The target was a toxin protein from a toxin/antitoxin module, annotated as HigA family, from the Bacteroidota/Chlorobiota group. The site spanned helices, strands and the loops between them, and the binder was an antibody Fv. All structures and outcomes here were computed rather than measured, so experiments might show different effects.

Target sequence: MQIDYSRNKLRKQLTNATELKKAYGVHAKRIANRLDDIAASPNLAVLIQIPAANCHQLSGKRKSEWAVAISGNYRLIFEIDCDPIPLLEDGGIETEAIDKIRILEIVDYH

Starting design: VH: QITLKESGPTLVKPTQTLTLTCTFSGFSEDDHIVADSWIRQPPGKALEWLASIHLQDMKSYNPSLKSRLTVTKDTSKNQVVLTMTNMDPVDTATYYCARRDFLFREYWGQGTLVTVSS VL: DIQMTQSPSSLSTSVGDRVTITCRASQDILYAYAWYQQKPGKAPKLLIYDADYLQSGVASRFSGSGSGTDFTFTISSLQPEDVATYFCQQASKYPLTFGQGTKLEIK

The predicted pose of the binder on its target:
């Protein structure tokens, strides 16, 4: 999938190996691995089927946001970068049609 | 408080279709559920993953069994159902349902032994 | 499919001893593996996920290490309640696959 970033600081941190390690320390390898999984996935449906990624849609106020696991309680939060969002006939998200995402943040769910 | 319970027949004849139901209790909305799975264990043998269903209704099946398996979800009843066709004595196993949330917490049912015998 | 080869198949040792169990994946799975405990007549219990992260409520004497293809599970000081079968699982891709298990007993 194509990966965009919500902020220039985040793009710098996640697209440069030195900046990634500087920003995230011991988590840097696991973040890089997850970014590779996203990049290698042709669409969101493939990413959902990576078991260790623990990919899921958030709920409540964050229903438009998605997450993948990085390590422990660390998560990479993203949104679908498609307008309009592709929908199935029943109104569900057509995950096979989603090939662009935007990374919003890296969070610790403790 | 949080429970998973497998229900269904304990004795099935060869060629029959097995239907097992997993009923979930005690989960809150804050437990972002990632996947529900069916796993079996033949007596004295390794665990074998059968199928998973995700909240987006994405389904994954063990490719060696895919033609025989169907997993469905009934959100209104808090249930996940496994159907397995053309049962054989080699399918005798304890069948478990399991749930995983966004924090990698895993919840397992007690399991149900299904015996396939004439 | 990713095969998980676990060693040893059984182990008998004393309370207080260090226990080591190994698992090898047939291909590189980075950190995508877990360790389970199963007592007779009970469902499996997840102890360790993502190589070395302890599940909530799991005793600190349990640990995991390794990445890539070779993984180690350790009990630093065996307790009587640790008598069980232990097995590894890969979580890199479907189908999920499990090691055949190590039966741990006390002498």
């Amino acid at each position: 999938m194509q990966i965009d970033y919500s902020r220039n600081k985040l793009r710098k941190q996640l697209t440069n190996a030195t900046e990634l390690k500087k920003a995230y320390g011991v988590h840097a390898k696991r973040i890089a691995n997850r970014l590779d999984d996203i990049a290698a996935s042709p669409n969101l449906a493939v990413l959902i089927q990576i078991p260790a990624a623990n990919c899921h849609q958030l709920s409540g106020k964050r229903k438009s946001e998605w997450a993948v696991a990085i390590s422990g309680n660390y998560r990479l939060i993203f949104e679908i970068d498609c307008d309009p969002i592709p929908l199935l006939e029943d109104g569900g998200i057509e995950t096979e049609a989603i090939d662009k995402i935007r990374i919003l943040e890296i969070v610790d769910y403790h | 408080q949080i429970t998973l319970k497998e229900s269904g027949p304990t004795l099935v004849k060869p060629t029959q279709t097995l239907t097992l139901t997993c009923t979930f209790s005690g989960f809150s909305e804050d437990d972002h559920i990632v996947a529900d799975s069916w796993i079996r264990q033949p007596p004295g043998k390794a665990l074998e993953w059968l199928a998973s269903i995700h909240l987006q209704d994405m389904k994954s099946y063990n490719p060696s069994l895919k033609s025989r398996l169907t997993v469905t979800k009934d959100t209104s009843k808090n249930q996940v159902v496994l159907t397995m066709t053309n049962m054989d004595p080699v399918d005798t196993a304890t069948y478990y349902c399991a749930r995983r949330d966004f924090l990698f917490r895993e919840y397992w049912g007690q399991g149900t032994l299904v015996t396939v015998s004439s | 499919d990713i095969q998980m080869t676990q060693s040893p198949s059984s182990l008998s040792t004393s309370v207080g001893d260090r226990v080591t169990i190994t698992c090898r994946a047939s291909q590189d799975i980075l950190y995508a593996y877990a360790w389970y405990q199963q007592k007779p007549g009970k469902a499996p219990k997840l102890l360790i996920y993502d190589a070395d992260y302890l599940q909530s409520g799991v005793a600190s004497r349990f640990s995991g290490s390794g990445s890539g293809t070779d993984f180690t599970f350790t009990i630093s000081s065996l307790q009587p309640e640790d008598v069980a079968t232990y097995f590894c699982q890969q979580a890199s891709k479907y189908p999920l696959t499990f090691g055949q298990g190590t039966k741990l007993e006390i002498k």

Numbering is sequential along each chain. At the start, the heavy chain lay over target Ile48, Asn54 and His56, while the light chain covered target Arg30, Pro51 and Ala52.

## Round 1: light-chain Lys93

Changing light-chain lysine 93 to glutamate, in CDR-L3, left predicted binding about the same. Either residue only grazed target Pro51, so charge seemed to matter little here. The starting design remained the running best.

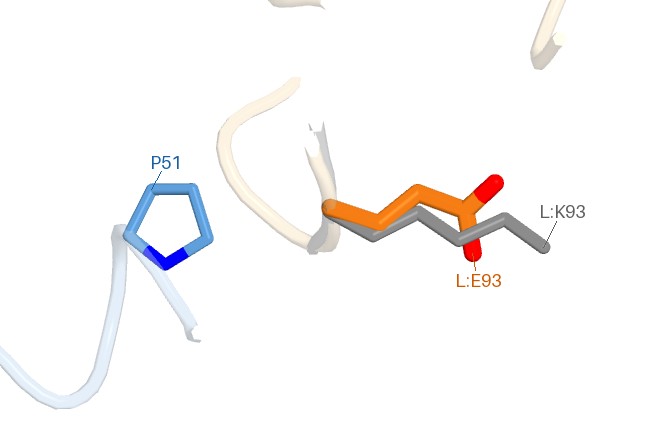
Light-chain lysine 93 (gray) to glutamate (orange), with target Pro51 (blue). Throughout, dashed lines are the polar contacts of just the one model drawn; the discussion ignores those that don't recur across predictions.

## Round 2: heavy-chain Leu103

Heavy-chain leucine 103 to isoleucine, in CDR-H3, had a neutral predicted effect. Leucine brushed target Asn54, Asn73, Arg75 and Tyr109. Isoleucine settled against Tyr109, but the firmer contact brought no advantage and leucine stayed.

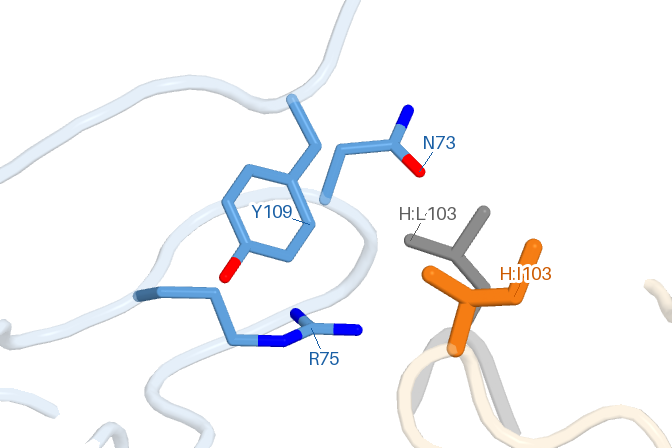
Heavy-chain leucine 103 to isoleucine, with target Asn73, Arg75 and Tyr109.

## Round 3: heavy-chain Val34

Heavy-chain valine 34 to alanine, in CDR-H1, was predicted to impair binding severely. Valine rested against target Asn54 and His56, whereas alanine scarcely reached Asn54 and Cys55. The smaller side chain probably left a gap that shifted CDR-H2 contacts could not make up for. Valine was retained.

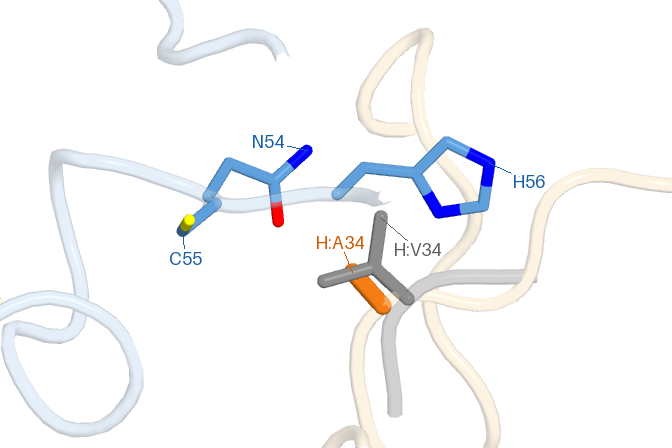
Heavy-chain valine 34 to alanine, with target Asn54, Cys55 and His56.

## Round 4: light-chain Tyr31

Predicted binding hardly moved with light-chain tyrosine 31 to phenylalanine, in CDR-L1, and the substitution was set aside. Tyrosine lay against target Arg30, and phenylalanine against both Lys29 and Arg30, suggesting that the hydroxyl was dispensable.

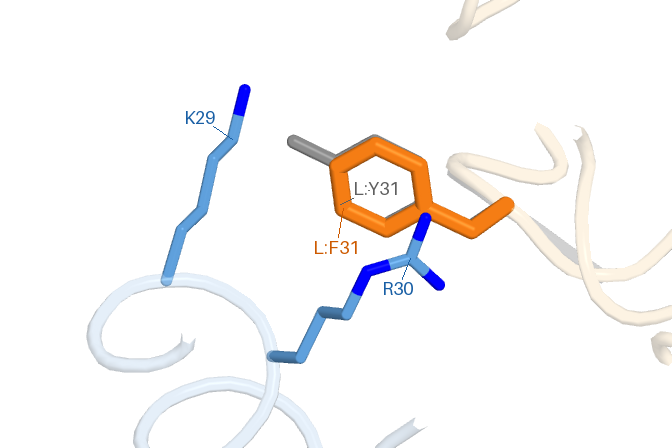
Light-chain tyrosine 31 to phenylalanine, with target Lys29 and Arg30.

## Round 5: heavy-chain Gln56

Heavy-chain glutamine 56 to phenylalanine, in CDR-H2, made no appreciable predicted difference. Glutamine hydrogen-bonded to target Gln57 and leaned on Trp66. The ring gave up that bond but contacted target Trp66, Gly92, Ile93 and Thr95, apparently an even trade, so glutamine remained.

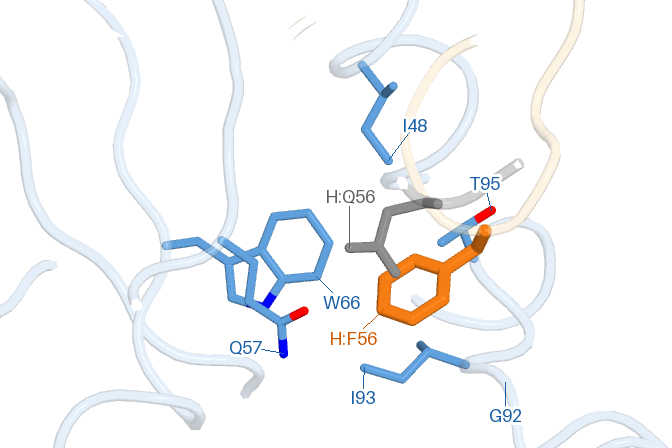
Heavy-chain glutamine 56 to phenylalanine, with target Gln57, Trp66, Gly92, Ile93 and Thr95.

## Round 6: light-chain Lys93

For light-chain lysine 93 to tyrosine, the predicted effect was strongly negative, and it was rejected. Lysine's glancing contact with target Pro51 disappeared, and tyrosine found no stable partner. New contacts appeared elsewhere, including heavy-chain Leu55 against target His56, so the contacts did not explain so large a loss.

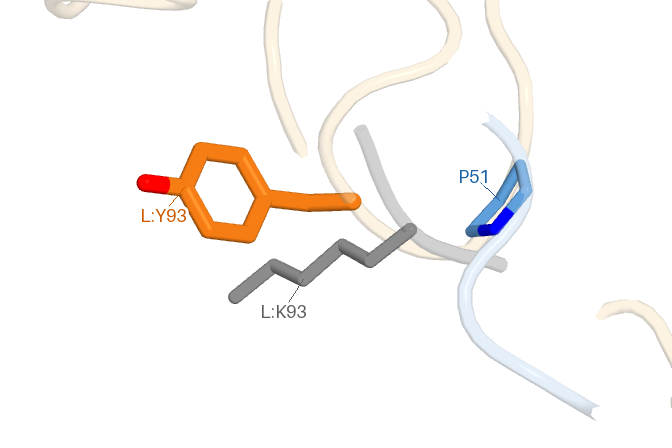
Light-chain lysine 93 to tyrosine, with target Pro51.

## Round 7: heavy-chain Arg100

Heavy-chain arginine 100 to lysine, in CDR-H3, was predicted to be neutral. Arginine skimmed target Pro51 and Asn54, while lysine kept the positive charge and hydrogen-bonded to Asn54. The added bond gave no net benefit, and arginine stayed.

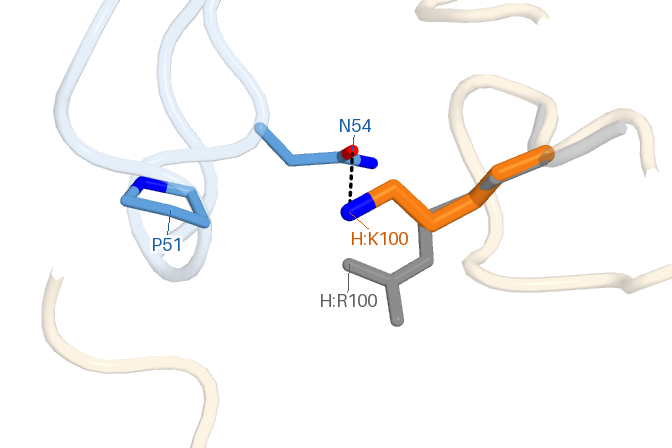
Heavy-chain arginine 100 to lysine, with target Pro51 and Asn54.

## Round 8: heavy-chain Phe102

Heavy-chain phenylalanine 102 to threonine, in CDR-H3, left predicted binding essentially unchanged and was not kept. Threonine lost the ring's contact with target Tyr109 but preserved the packing against His56 and the backbone hydrogen bonds to Asn54 and Arg75. Those bonds need no aromatic side chain, which may explain the tolerance.

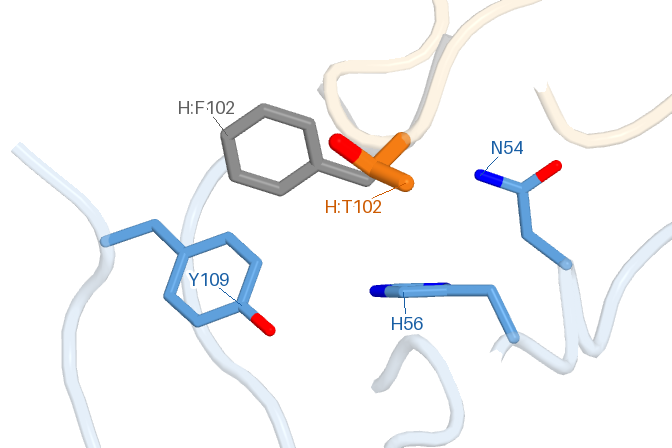
Heavy-chain phenylalanine 102 to threonine, with target Asn54, His56 and Tyr109.

## Round 9: light-chain Lys93

The predicted effect of light-chain lysine 93 to threonine was negligible. Like lysine, threonine only brushed target Pro51. Elsewhere, heavy-chain Gln56 lost its hydrogen bond to target Gln57 at no evident cost. The running best stood.

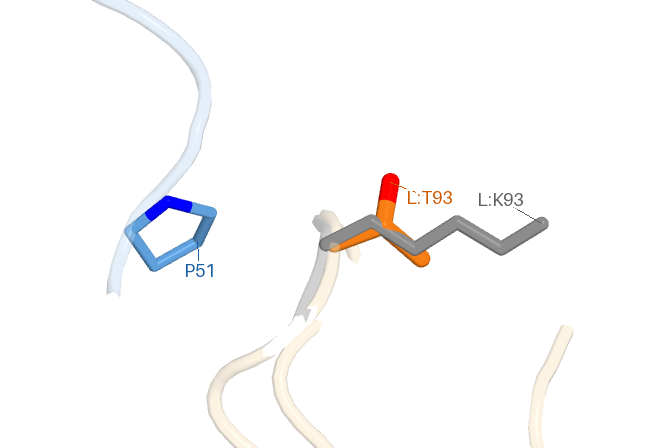
Light-chain lysine 93 to threonine, with target Pro51.

## Round 10: heavy-chain Val34

Heavy-chain valine 34 to histidine was predicted to impair binding greatly and was discarded. The variant could not be placed reliably on the target, leaving its contacts unknown. Taken with the alanine result, this suggested that the space beside target Asn54 and His56 suited valine, with histidine too bulky or too polar.

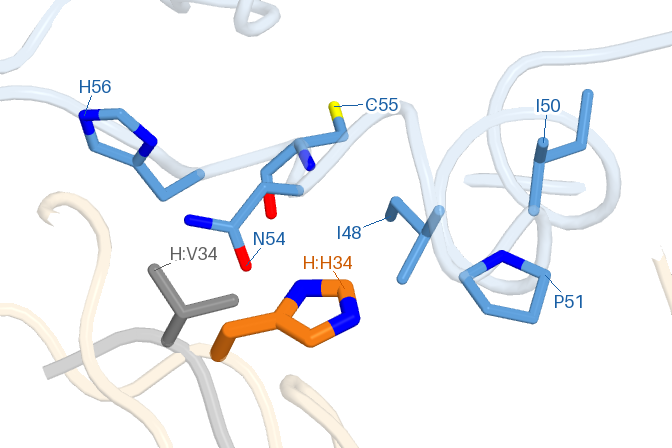
Heavy-chain valine 34 to histidine, with target residues including Asn54, Cys55 and His56.

## Round 11: heavy-chain Phe102

Heavy-chain phenylalanine 102 to glutamate was predicted to improve binding, and this variant became the running best. Glutamate kept the backbone hydrogen bonds to target Asn54 and Arg75 and the packing against His56 and Tyr109, and it added a hydrogen bond to His56. Heavy-chain His32 lost its packing against target Ser59.

Glutamate's methylenes can pack while its carboxylate accepts a hydrogen bond from histidine. That combination plausibly explained the gain, since the shorter threonine had made no such bond and brought no benefit.

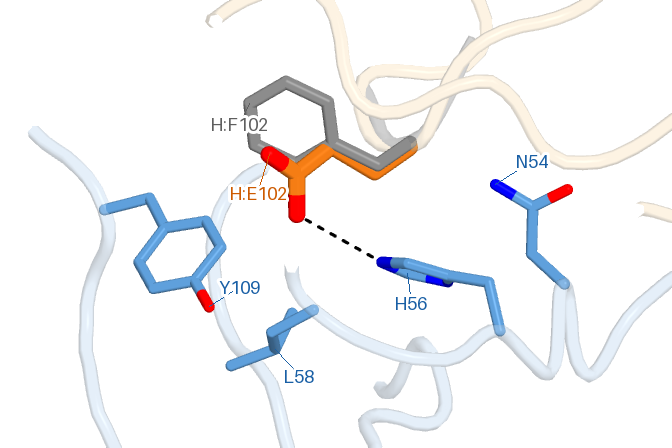
Heavy-chain phenylalanine 102 to glutamate, with target Asn54, His56, Leu58 and Tyr109.

## Round 12: light-chain Tyr31

With heavy-chain Glu102 in place, light-chain tyrosine 31 to phenylalanine again had a neutral predicted effect. This time both rings lay against target Lys29 and Arg30, whose long side chains offer a surface for aromatic packing. Tyrosine stayed.

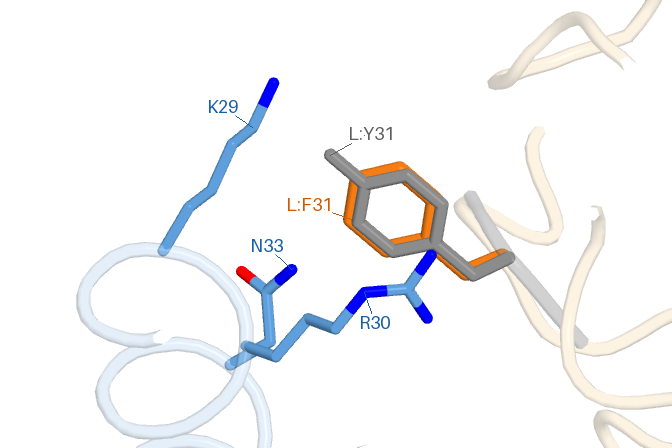
Light-chain tyrosine 31 to phenylalanine, with target Lys29, Arg30 and Asn33.

## Round 13: light-chain Tyr53

Light-chain tyrosine 53 to aspartate, in CDR-L2, had a negative predicted effect and was dropped. Tyrosine covered target Ser71 and Gly72, and aspartate replaced that packing with a hydrogen bond to the Gly72 backbone. A broad ring probably suited these small residues better than a carboxylate, which is costly to strip of water.

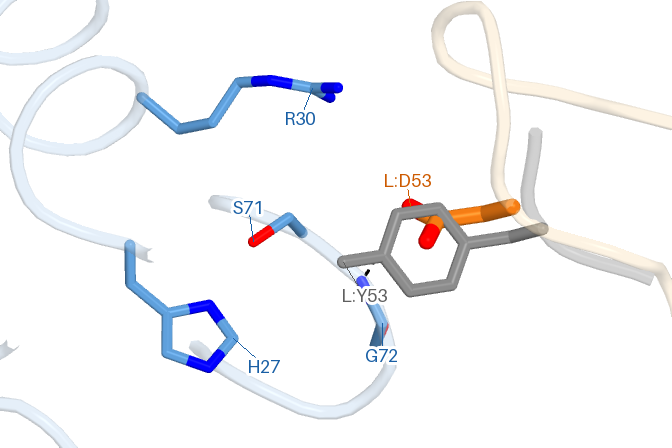
Light-chain tyrosine 53 to aspartate, with target His27, Arg30, Ser71 and Gly72.

## Round 14: light-chain Ala91

Predicted binding held level with light-chain alanine 91 to isoleucine, in CDR-L3. Both residues sat against target Ala52 and hydrogen-bonded to it, backbone to backbone. Some CDR-H3 contacts lapsed, including heavy-chain Glu102 with target Tyr109 and heavy-chain Phe104 with target Ala69. The extra bulk was tolerated but not adopted.

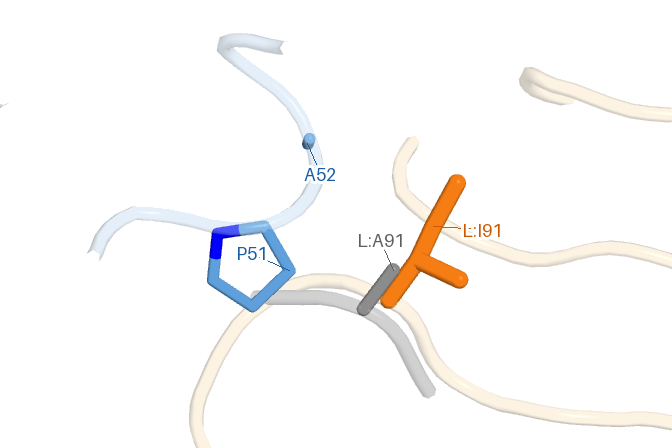
Light-chain alanine 91 to isoleucine, with target Pro51 and Ala52.

## Round 15: light-chain Ser92

For light-chain serine 92 to arginine, in CDR-L3, the predicted effect was positive. Serine had only grazed target Ile50 and Pro51, whereas the much longer arginine reached target Asp37 and formed a salt bridge. It also came near the positively charged target Arg34, but the attraction apparently outweighed that repulsion. The substitution joined heavy-chain Glu102 in the running best, although heavy-chain Gln56 lost its hydrogen bond to target Gln57.

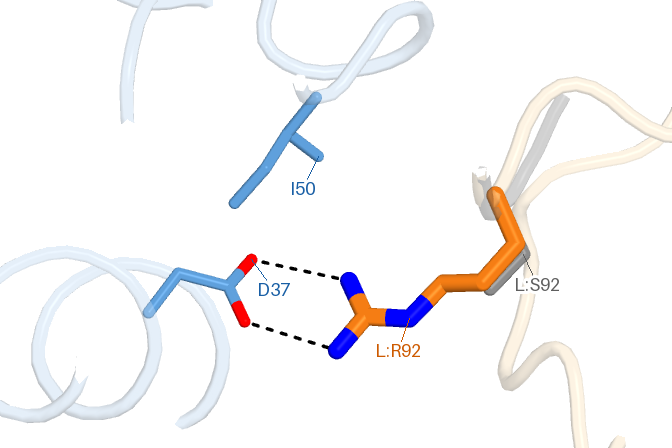
Light-chain serine 92 to arginine, with target Asp37 and Ile50.

## Round 16: light-chain Asp52

Light-chain aspartate 52 to tryptophan, in CDR-L2, produced little predicted change. Aspartate's salt bridge with target Arg30 gave way to a faint contact, and heavy-chain Phe104 no longer rested on target Ala52. This bridge seemed to contribute little overall, though aspartate was retained.

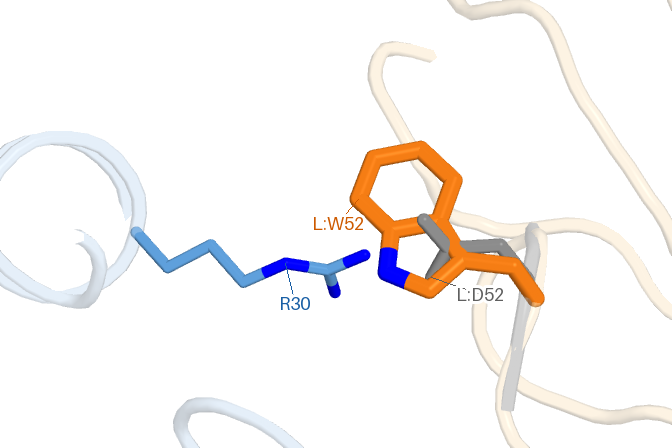
Light-chain aspartate 52 to tryptophan, with target Arg30.

## Round 17: heavy-chain Glu102

Heavy-chain glutamate 102 to lysine was predicted to impair binding, so glutamate stayed. Lysine still lay against target His56 and Tyr109, and its backbone bonded to Asn54 as well as Arg75, but the hydrogen bond to His56 was gone. Losing that acceptor was the likely cause, perhaps compounded by positive charge near target Arg75.

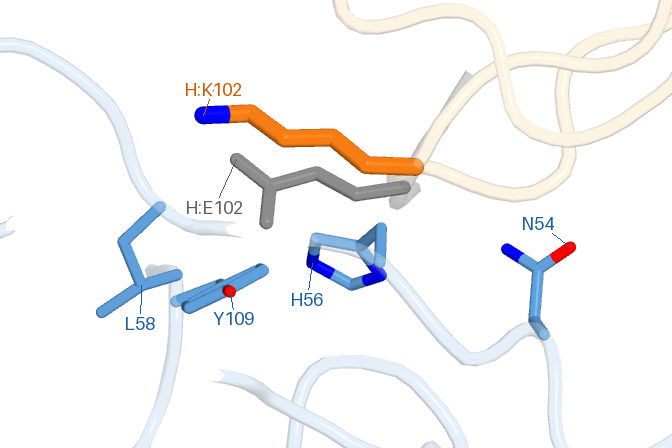
Heavy-chain glutamate 102 to lysine, with target Asn54, His56, Leu58 and Tyr109.

## The final design and what the target favored

The best design carried heavy-chain phenylalanine 102 to glutamate and light-chain serine 92 to arginine. It was predicted to bind far better than the start, with a confidently modelled interface.

Final design: VH: QITLKESGPTLVKPTQTLTLTCTFSGFSEDDHIVADSWIRQPPGKALEWLASIHLQDMKSYNPSLKSRLTVTKDTSKNQVVLTMTNMDPVDTATYYCARRDELFREYWGQGTLVTVSS VL: DIQMTQSPSSLSTSVGDRVTITCRASQDILYAYAWYQQKPGKAPKLLIYDADYLQSGVASRFSGSGSGTDFTFTISSLQPEDVATYFCQQARKYPLTFGQGTKLEIK

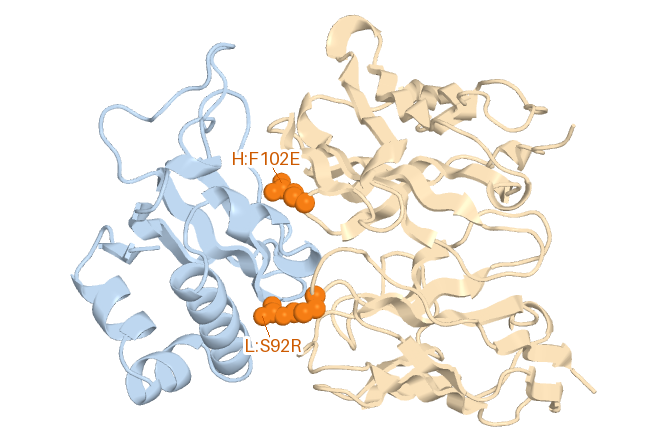
The final complex, with the target pale blue, the binder pale orange and the substituted side chains as orange spheres.

The predictions favored a close fit around target Asn54 and His56, with a compact, branched hydrophobic residue at heavy-chain 34 and a long hydrogen-bond acceptor, glutamate, at heavy-chain 102. On the light chain, they favored a long cation at 92 to reach target Asp37 and an aromatic ring at 53 over target Ser71 and Gly72. Light-chain 31, 52 and 91 and heavy-chain 56, 100 and 103 tolerated the substitutions tried, so an added contact alone was no assurance of a gain.

The predictions argued against alanine or histidine at heavy-chain 34, lysine at heavy-chain 102, aspartate at light-chain 53, and tyrosine at the otherwise tolerant light-chain 93.